# A minibinder on the strands of a DUF6292 domain

The starting design was a 72-residue minibinder that laid its second strand alongside a strand of its target, a DUF6292 domain-containing protein from Streptomycetaceae, and brought two helices against the neighbouring surface.

Target sequence: MTIRTDHQPYVHAAVAAVEDIGLTVLAYAITGRPPAVRTAAVTLAPPESGPYADEEADFELVWDESFGWVLRLPAEAGTSDWFMGEDLVPSPERVARWADMVLSSPGLTPSREDGPQRLPEGDDDAFETRLSAFAASA

Starting binder: NNRRDRARVVFEDAEGNVLFVVPRRFYRLLLRVRRALRRGDPVPPEDLRHAREVARAIERRAPPGSRIREVQ

In silico complex, binder last:
Amino acid sequence: MTIRTDHQPYVHAAVAAVEDIGLTVLAYAITGRPPAVRTAAVTLAPPESGPYADEEADFELVWDESFGWVLRLPAEAGTSDWFMGEDLVPSPERVARWADMVLSSPGLTPSREDGPQRLPEGDDDAFETRLSAFAASA
Amino acid sequence: NNRRDRARVVFEDAEGNVLFVVPRRFYRLLLRVRRALRRGDPVPPEDLRHAREVARAIERRAPPGSRIREVQ
């Protein structure tokens, strides 16, 4: 099977979970609809407390079909990518908890491996099935 | 905000695909802050910060010529 699932429903569910845990979502982008590589970017307001409370730099929570969820944090040389790892399509609730933990306690939430977990081309029925689960609830 | 207000401002391509989304409350904040700045009215620092972030996100991520539609 080569039909690729639109990732918008999954991204929307993740954004809703991020909002539910108390993070402020200012905007989000959905890019790379099939046949392009599927990606998304969620713009977060700085947390009201913790190590990033005084930052005015962009906070982005990014999803990529090859790398999964990545939180882009301010760093001295621009940004530092914080990889969730393990699962390309984790539950929206788990994404929200992970993002919240990194933003509140980055020293206790280590970044995972930064290599791609799958190639964007190819027939990956399991991956597509996991994304399609979110389309049914629209 | 977990009040079940899901109103959004949506930027779409010519085919109607959703490309970029701003919660309506933050899009309205951006417009309100822009109006206040043009008039020389004071703006709370938190509102200014959020409006700048929304404006930057739109400039960086919203495709030129995309259609803007409000969704309830």
């Amino acid at each position: 099977m080569t039909i690729r699932t639109d990732h918008q429903p999954y991204v929307h569910a993740a954004v809703a979970a991020v909002e539910d845990i108390g993070l402020t979502v200012l905007a989000y982008a959905i890019t790379g609809r099939p046949p392009a590589v599927r990606t998304a970017a969620v713009t977060l307001a700085p947390p009201e407390s913790g190590p990033y409370a005084d930052e005015e730099a962009d906070f982005e929570l990014v999803w990529d079909e090859s790398f999964g969820w990545v939180l882009r944090l301010p760093a001295e040389a621009g940004t530092s990518d914080w990889f969730m790892g393990e699962d390309l399509v984790p539950s929206p609730e788990r994404v929200a908890r992970w993002a919240d933990m990194v933003l509140s306690s980055p020293g206790l939430t280590p970044s995972r491996e930064d290599g791609p977990q799958r190639l964007p081309e190819g027939d990956d029925d399991a991956f597509e099935t996991r994304l399609s689960a979110f389309a049914a609830s629209a | 905000n977990n009040r079940r207000d899901r109103a959004r401002v949506v930027f779409e391509d010519a085919e109607g695909n959703v490309l970029f989304v701003v919660p309506r409350r933050f899009y309205r904040l951006l417009l309100r802050v822009r109006r206040a700045l043009r008039r020389g009215d004071p703006v709370p620092p938190e509102d200014l910060r959020h409006a700048r972030e929304v404006a930057r996100a739109i400039e960086r991520r919203a495709p030129p010529g995309s259609r803007i539609r409000e969704v309830q």

Nothing was measured experimentally; all structures and effects on binding were computational predictions.

Binder L19 and V21 made backbone hydrogen bonds with target I30 and Y28. Binder F26, H50, E53 and V54 gathered around target L26, while binder R6, R56, R60 and R61 formed salt bridges with acidic target side chains. Each round modified the parent, meaning the best design up to that point.

## The paired strand and its surroundings

The first round combined F20Y in the second strand with P64E in a loop, and ranked worse than the parent. Binder F20 had rested on target A27, Y28 and A29, whereas P64 had no lasting contact. The variant could not be placed reliably. An added hydroxyl may be awkward on that largely nonpolar patch, but the two substitutions were not separated.

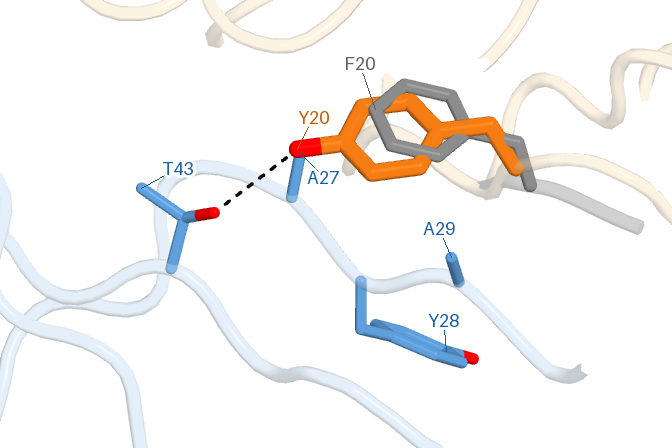
Binder F20Y near target A27, Y28, A29 and T43, with the old side chain gray, the new one orange and target residues blue. Only one of the repeated predictions is pictured each time, with dashes for its possible hydrogen bonds; some don't hold up in repeat predictions, and the text doesn't count them.

V54M, in the second helix, was predicted to impair binding. The valine had touched target L26, and with methionine no dependable pose emerged. A longer, more flexible chain may fit poorly among the residues crowding that leucine.

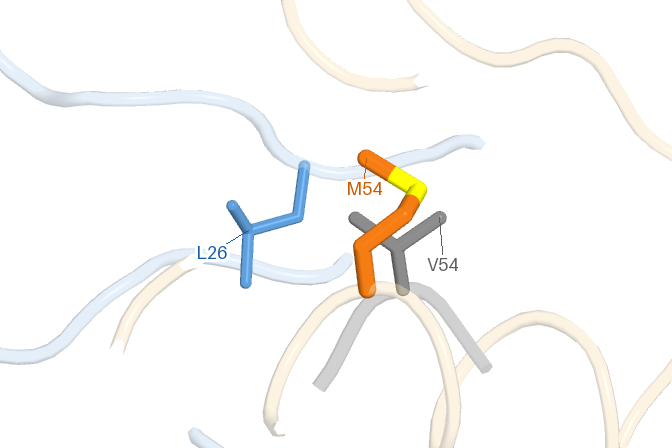
Binder V54M beside target L26.

Pairing R8L in the first strand with H50K in the second helix gave a lower-ranking design. Binder R8 had only grazed target H12 and Y28, while H50 leaned on target L26. The new arrangement was uncertain, and either losing the arginine or bringing a charge near the target leucine could have contributed.

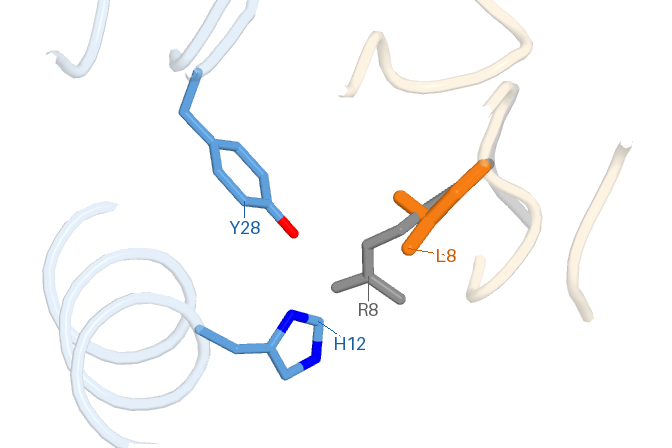
Binder R8L near target H12 and Y28.

With V21S, the modelled interface deteriorated. Besides its backbone hydrogen bond, binder V21 had packed against target Y28. Serine could in principle keep that bond, but it offers less nonpolar surface and favors strands less, which may be why the binder's position became unclear.

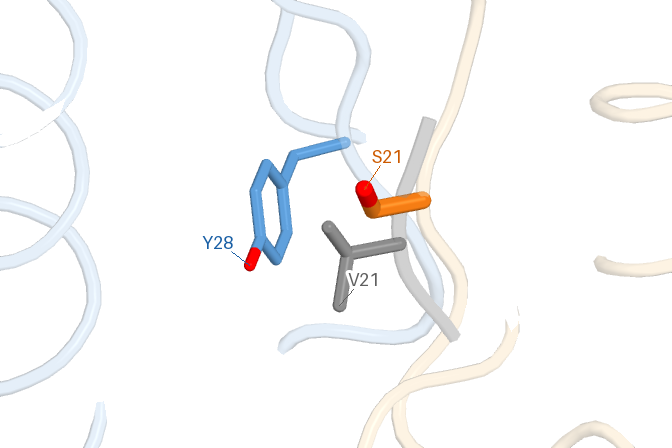
Binder V21S beside target Y28.

## The helices around target L26 and D58

R60V, in the second helix, ranked better and was carried forward in the new parent. The arginine had formed salt bridges with target D58 and E60, while the valine made no persistent target contact. Exposed salt bridges often contribute little net energy, but the contacts did not explain the gain.

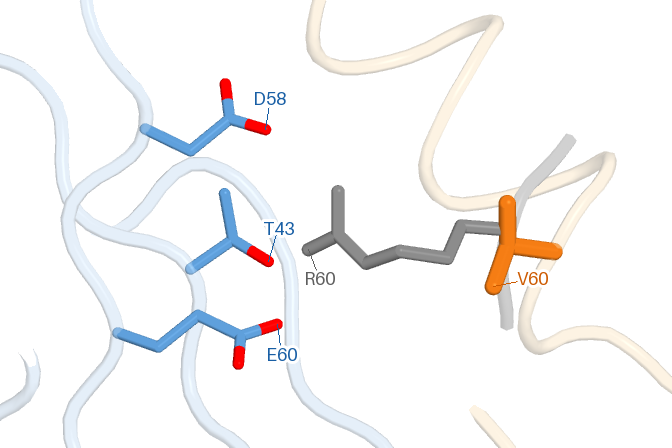
Binder R60V with target T43, D58 and E60.

Together, H50L and E53A in the same helix were expected to reduce affinity sharply. Both original residues had contacted target L26, although E53 also sat near the like charge of target D58. No convincing complex resulted, so any relief from repulsion was apparently outweighed, perhaps by disturbed packing.

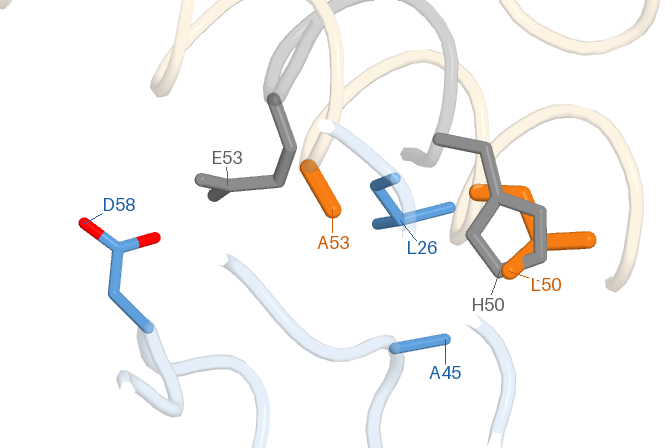
Binder H50L and E53A near target L26, A45 and D58.

The combination of F26L in the first helix and E53K ranked far lower than the parent. Binder F26 had covered target T24 and L26, with E53 sharing the leucine. Lysine might have complemented target D58, but the variant had no trustworthy pose, and its effect could not be separated from the loss of the ring.

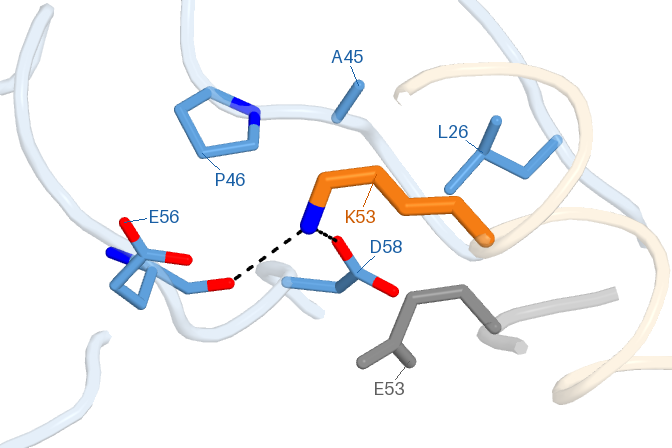
Binder E53K among target L26, A45, P46, E56 and D58.

H50F alone was predicted to impair binding severely. Phenylalanine kept a ring where histidine had met target L26, yet the binder's placement became unreliable. The site may need histidine's smaller size or its polar nitrogens.

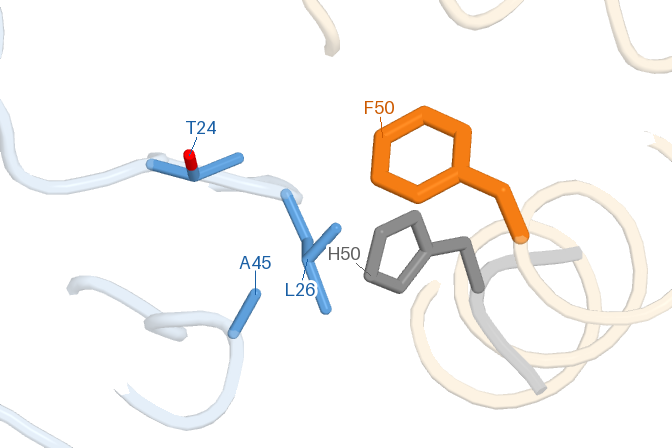
Binder H50F near target T24, L26 and A45.

On its own, F26L ranked far worse. The parent's phenylalanine had spanned target T24 and L26, and without it the complex was poorly defined. This substitution was thus damaging even without E53K, probably because leucine offers a smaller packing face.

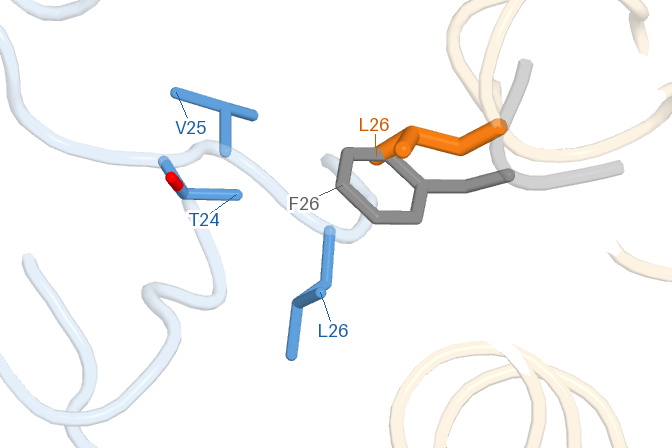
Binder F26L with target T24, V25 and L26.

H50M was expected to reduce affinity. Methionine only brushed target L26, where histidine had packed, and farther along the helix binder R61 lost its contact with target A41. The compact histidine ring may have helped seat the whole helix.

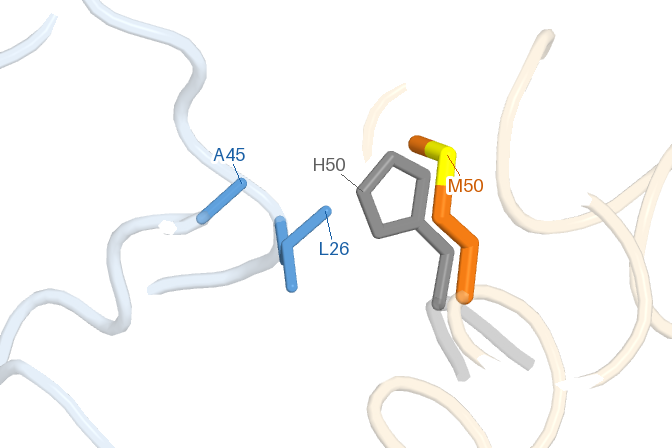
Binder H50M beside target L26 and A45.

## The surface along target A27 to T31

The modelled interface deteriorated greatly with V22E, in the second strand. Binder V22 had made only glancing contact with target L26 and A27, and the variant could not be positioned with confidence. Even a lightly contacting site may be too sheltered from water for a carboxylate.

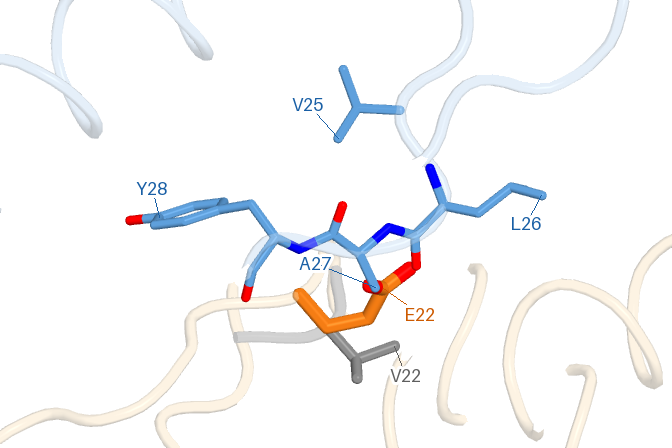
Binder V22E, laid onto the earlier design's pose, near target V25, L26, A27 and Y28.

R61F, in the second helix, was predicted to improve binding and joined R60V in the parent. The arginine had lain across target A29, T31 and A41 and formed a salt bridge with target E60. Phenylalanine kept only the contacts with target A29 and T31, suggesting that a rigid nonpolar ring suited these small side chains well enough to offset the losses.

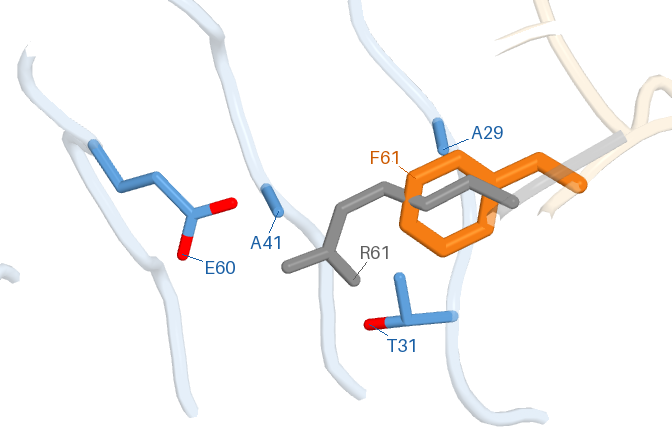
Binder R61F with target A29, T31, A41 and E60.

V22L ranked far lower than this parent. Valine here packed against target A27, as did leucine, but binder H50 lost its contact with target L26. The extra bulk may have displaced the neighbouring helix. Taken with V22E, this pointed to a need for valine's compact shape as well as its nonpolar character.

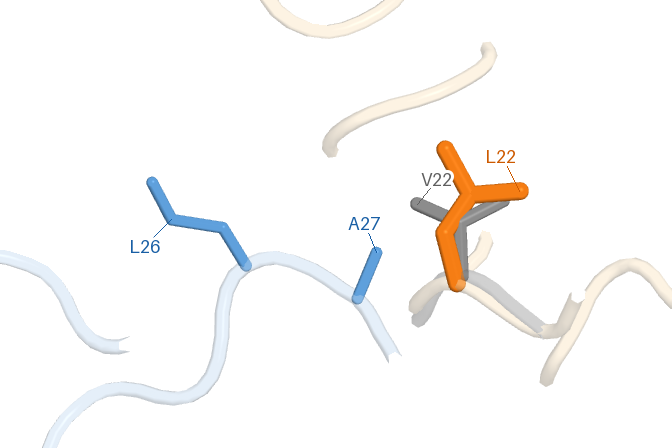
Binder V22L beside target L26 and A27.

Introducing L19Y and V21Y together was expected to reduce affinity greatly. These binder positions had paired through their backbones with target I30 and Y28, and the double tyrosine variant found no well-defined fit. Two large rings may have obstructed the pairing, though neither was tested alone.

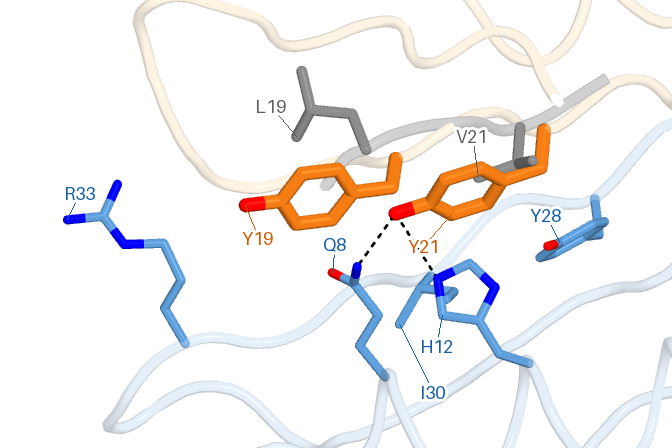
Binder L19Y and V21Y among target Q8, H12, Y28, I30 and R33.

## The target strand and its flanking loops

F26L, repeated in the parent carrying F61, ranked far worse. This time the contacts could be read: the binder's leucine still met target L26 but no longer reached target T24, and binder F20 lost its packing against target Y28. The aromatic ring seemed to support the fit beyond its immediate neighbours.

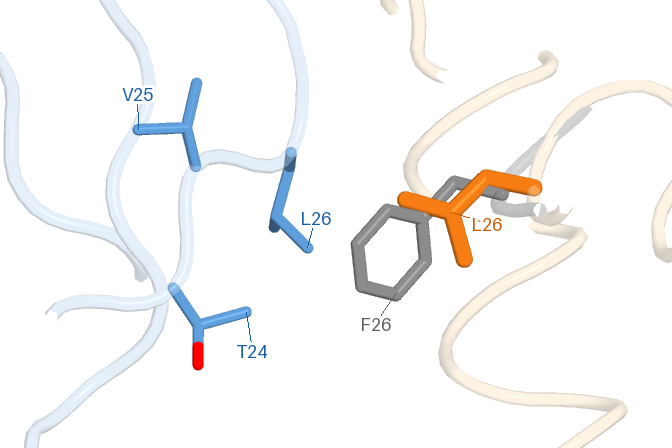
Binder F26L near target T24, V25 and L26.

F20L in the second strand, with E46R in the second helix, was predicted to improve binding greatly, and both entered the parent. Where binder F20 had spanned target A27, Y28 and A29, leucine packed against A29 alone. Binder E46 had lacked a steady partner, but arginine formed a salt bridge with target E48, and binder H50 gained a contact with target A45. Better charge matching, a closer fit around the smaller side chain, or both could have been responsible.

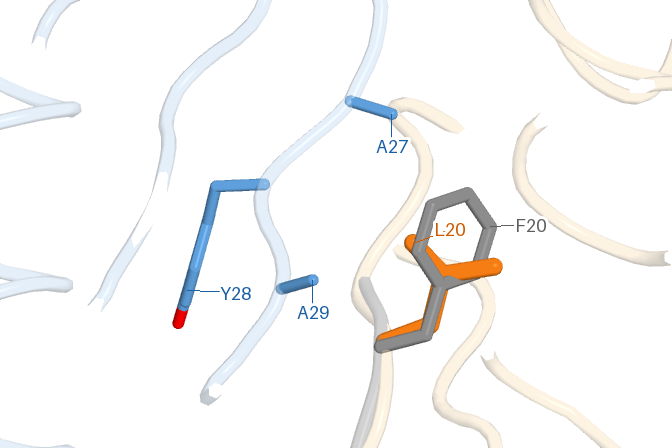
Binder F20L with target A27, Y28 and A29.

With L20E, the design ranked far lower, so the parent kept its leucine. Packing against target A29 gave way to marginal contact with target A27, Y28 and A29. The likely cost was putting a charge on a nonpolar surface with nothing to compensate it.

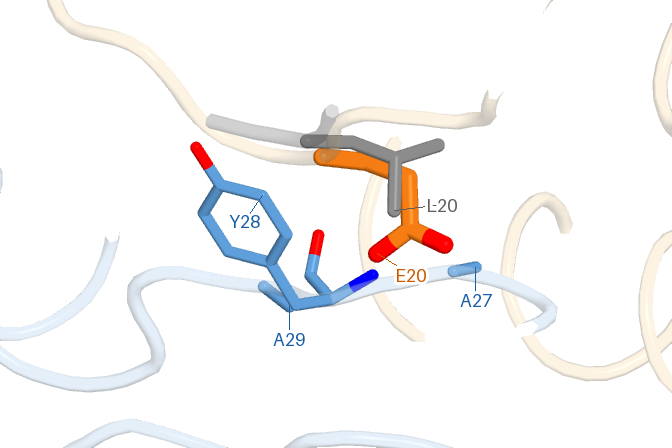
Binder L20E with target A27, Y28 and A29.

## The interface as a whole

The best design carried F20L, E46R, R60V and R61F. It ranked far better than the start, and its interface was predicted with confidence.

Final binder: NNRRDRARVVFEDAEGNVLLVVPRRFYRLLLRVRRALRRGDPVPPRDLRHAREVARAIEVFAPPGSRIREVQ

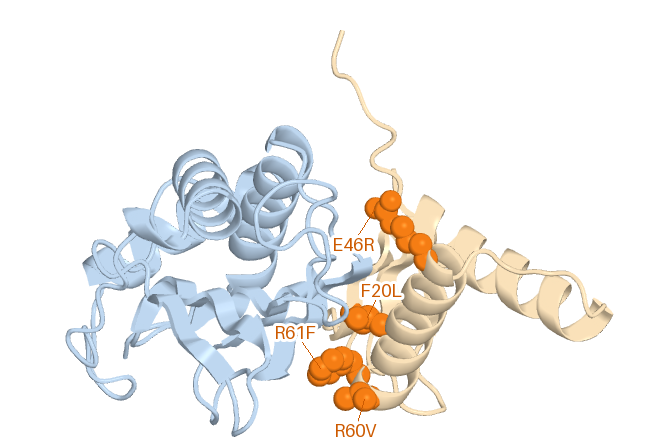
The whole final complex, with the target pale blue, the binder pale orange and side chains that differ from the start as orange spheres.

The predictions favored a binder that paired its backbone at L19 and V21 with target I30 and Y28, and kept that strand nonpolar and modest in size, with leucine at 20 and valine at 21 and 22. Around target L26 they favored phenylalanine at binder position 26, histidine at 50 and valine at 54. Over target A29 and T31, phenylalanine at binder position 61 was preferred to arginine.

At the edges, the best model matched binder R6 with target E19 and D20, binder R8 with target E19, binder R46 with target E48, and binder R49 with target D58. Salt bridges were not always an advantage, however, since binder positions 60 and 61 ranked higher after giving theirs up. The changes to avoid in the binder, by these predictions, were glutamate at 20 or 22, serine at 21, longer chains at 22 or 54, and trading the rings at 26 or 50 for the other hydrophobic side chains tried.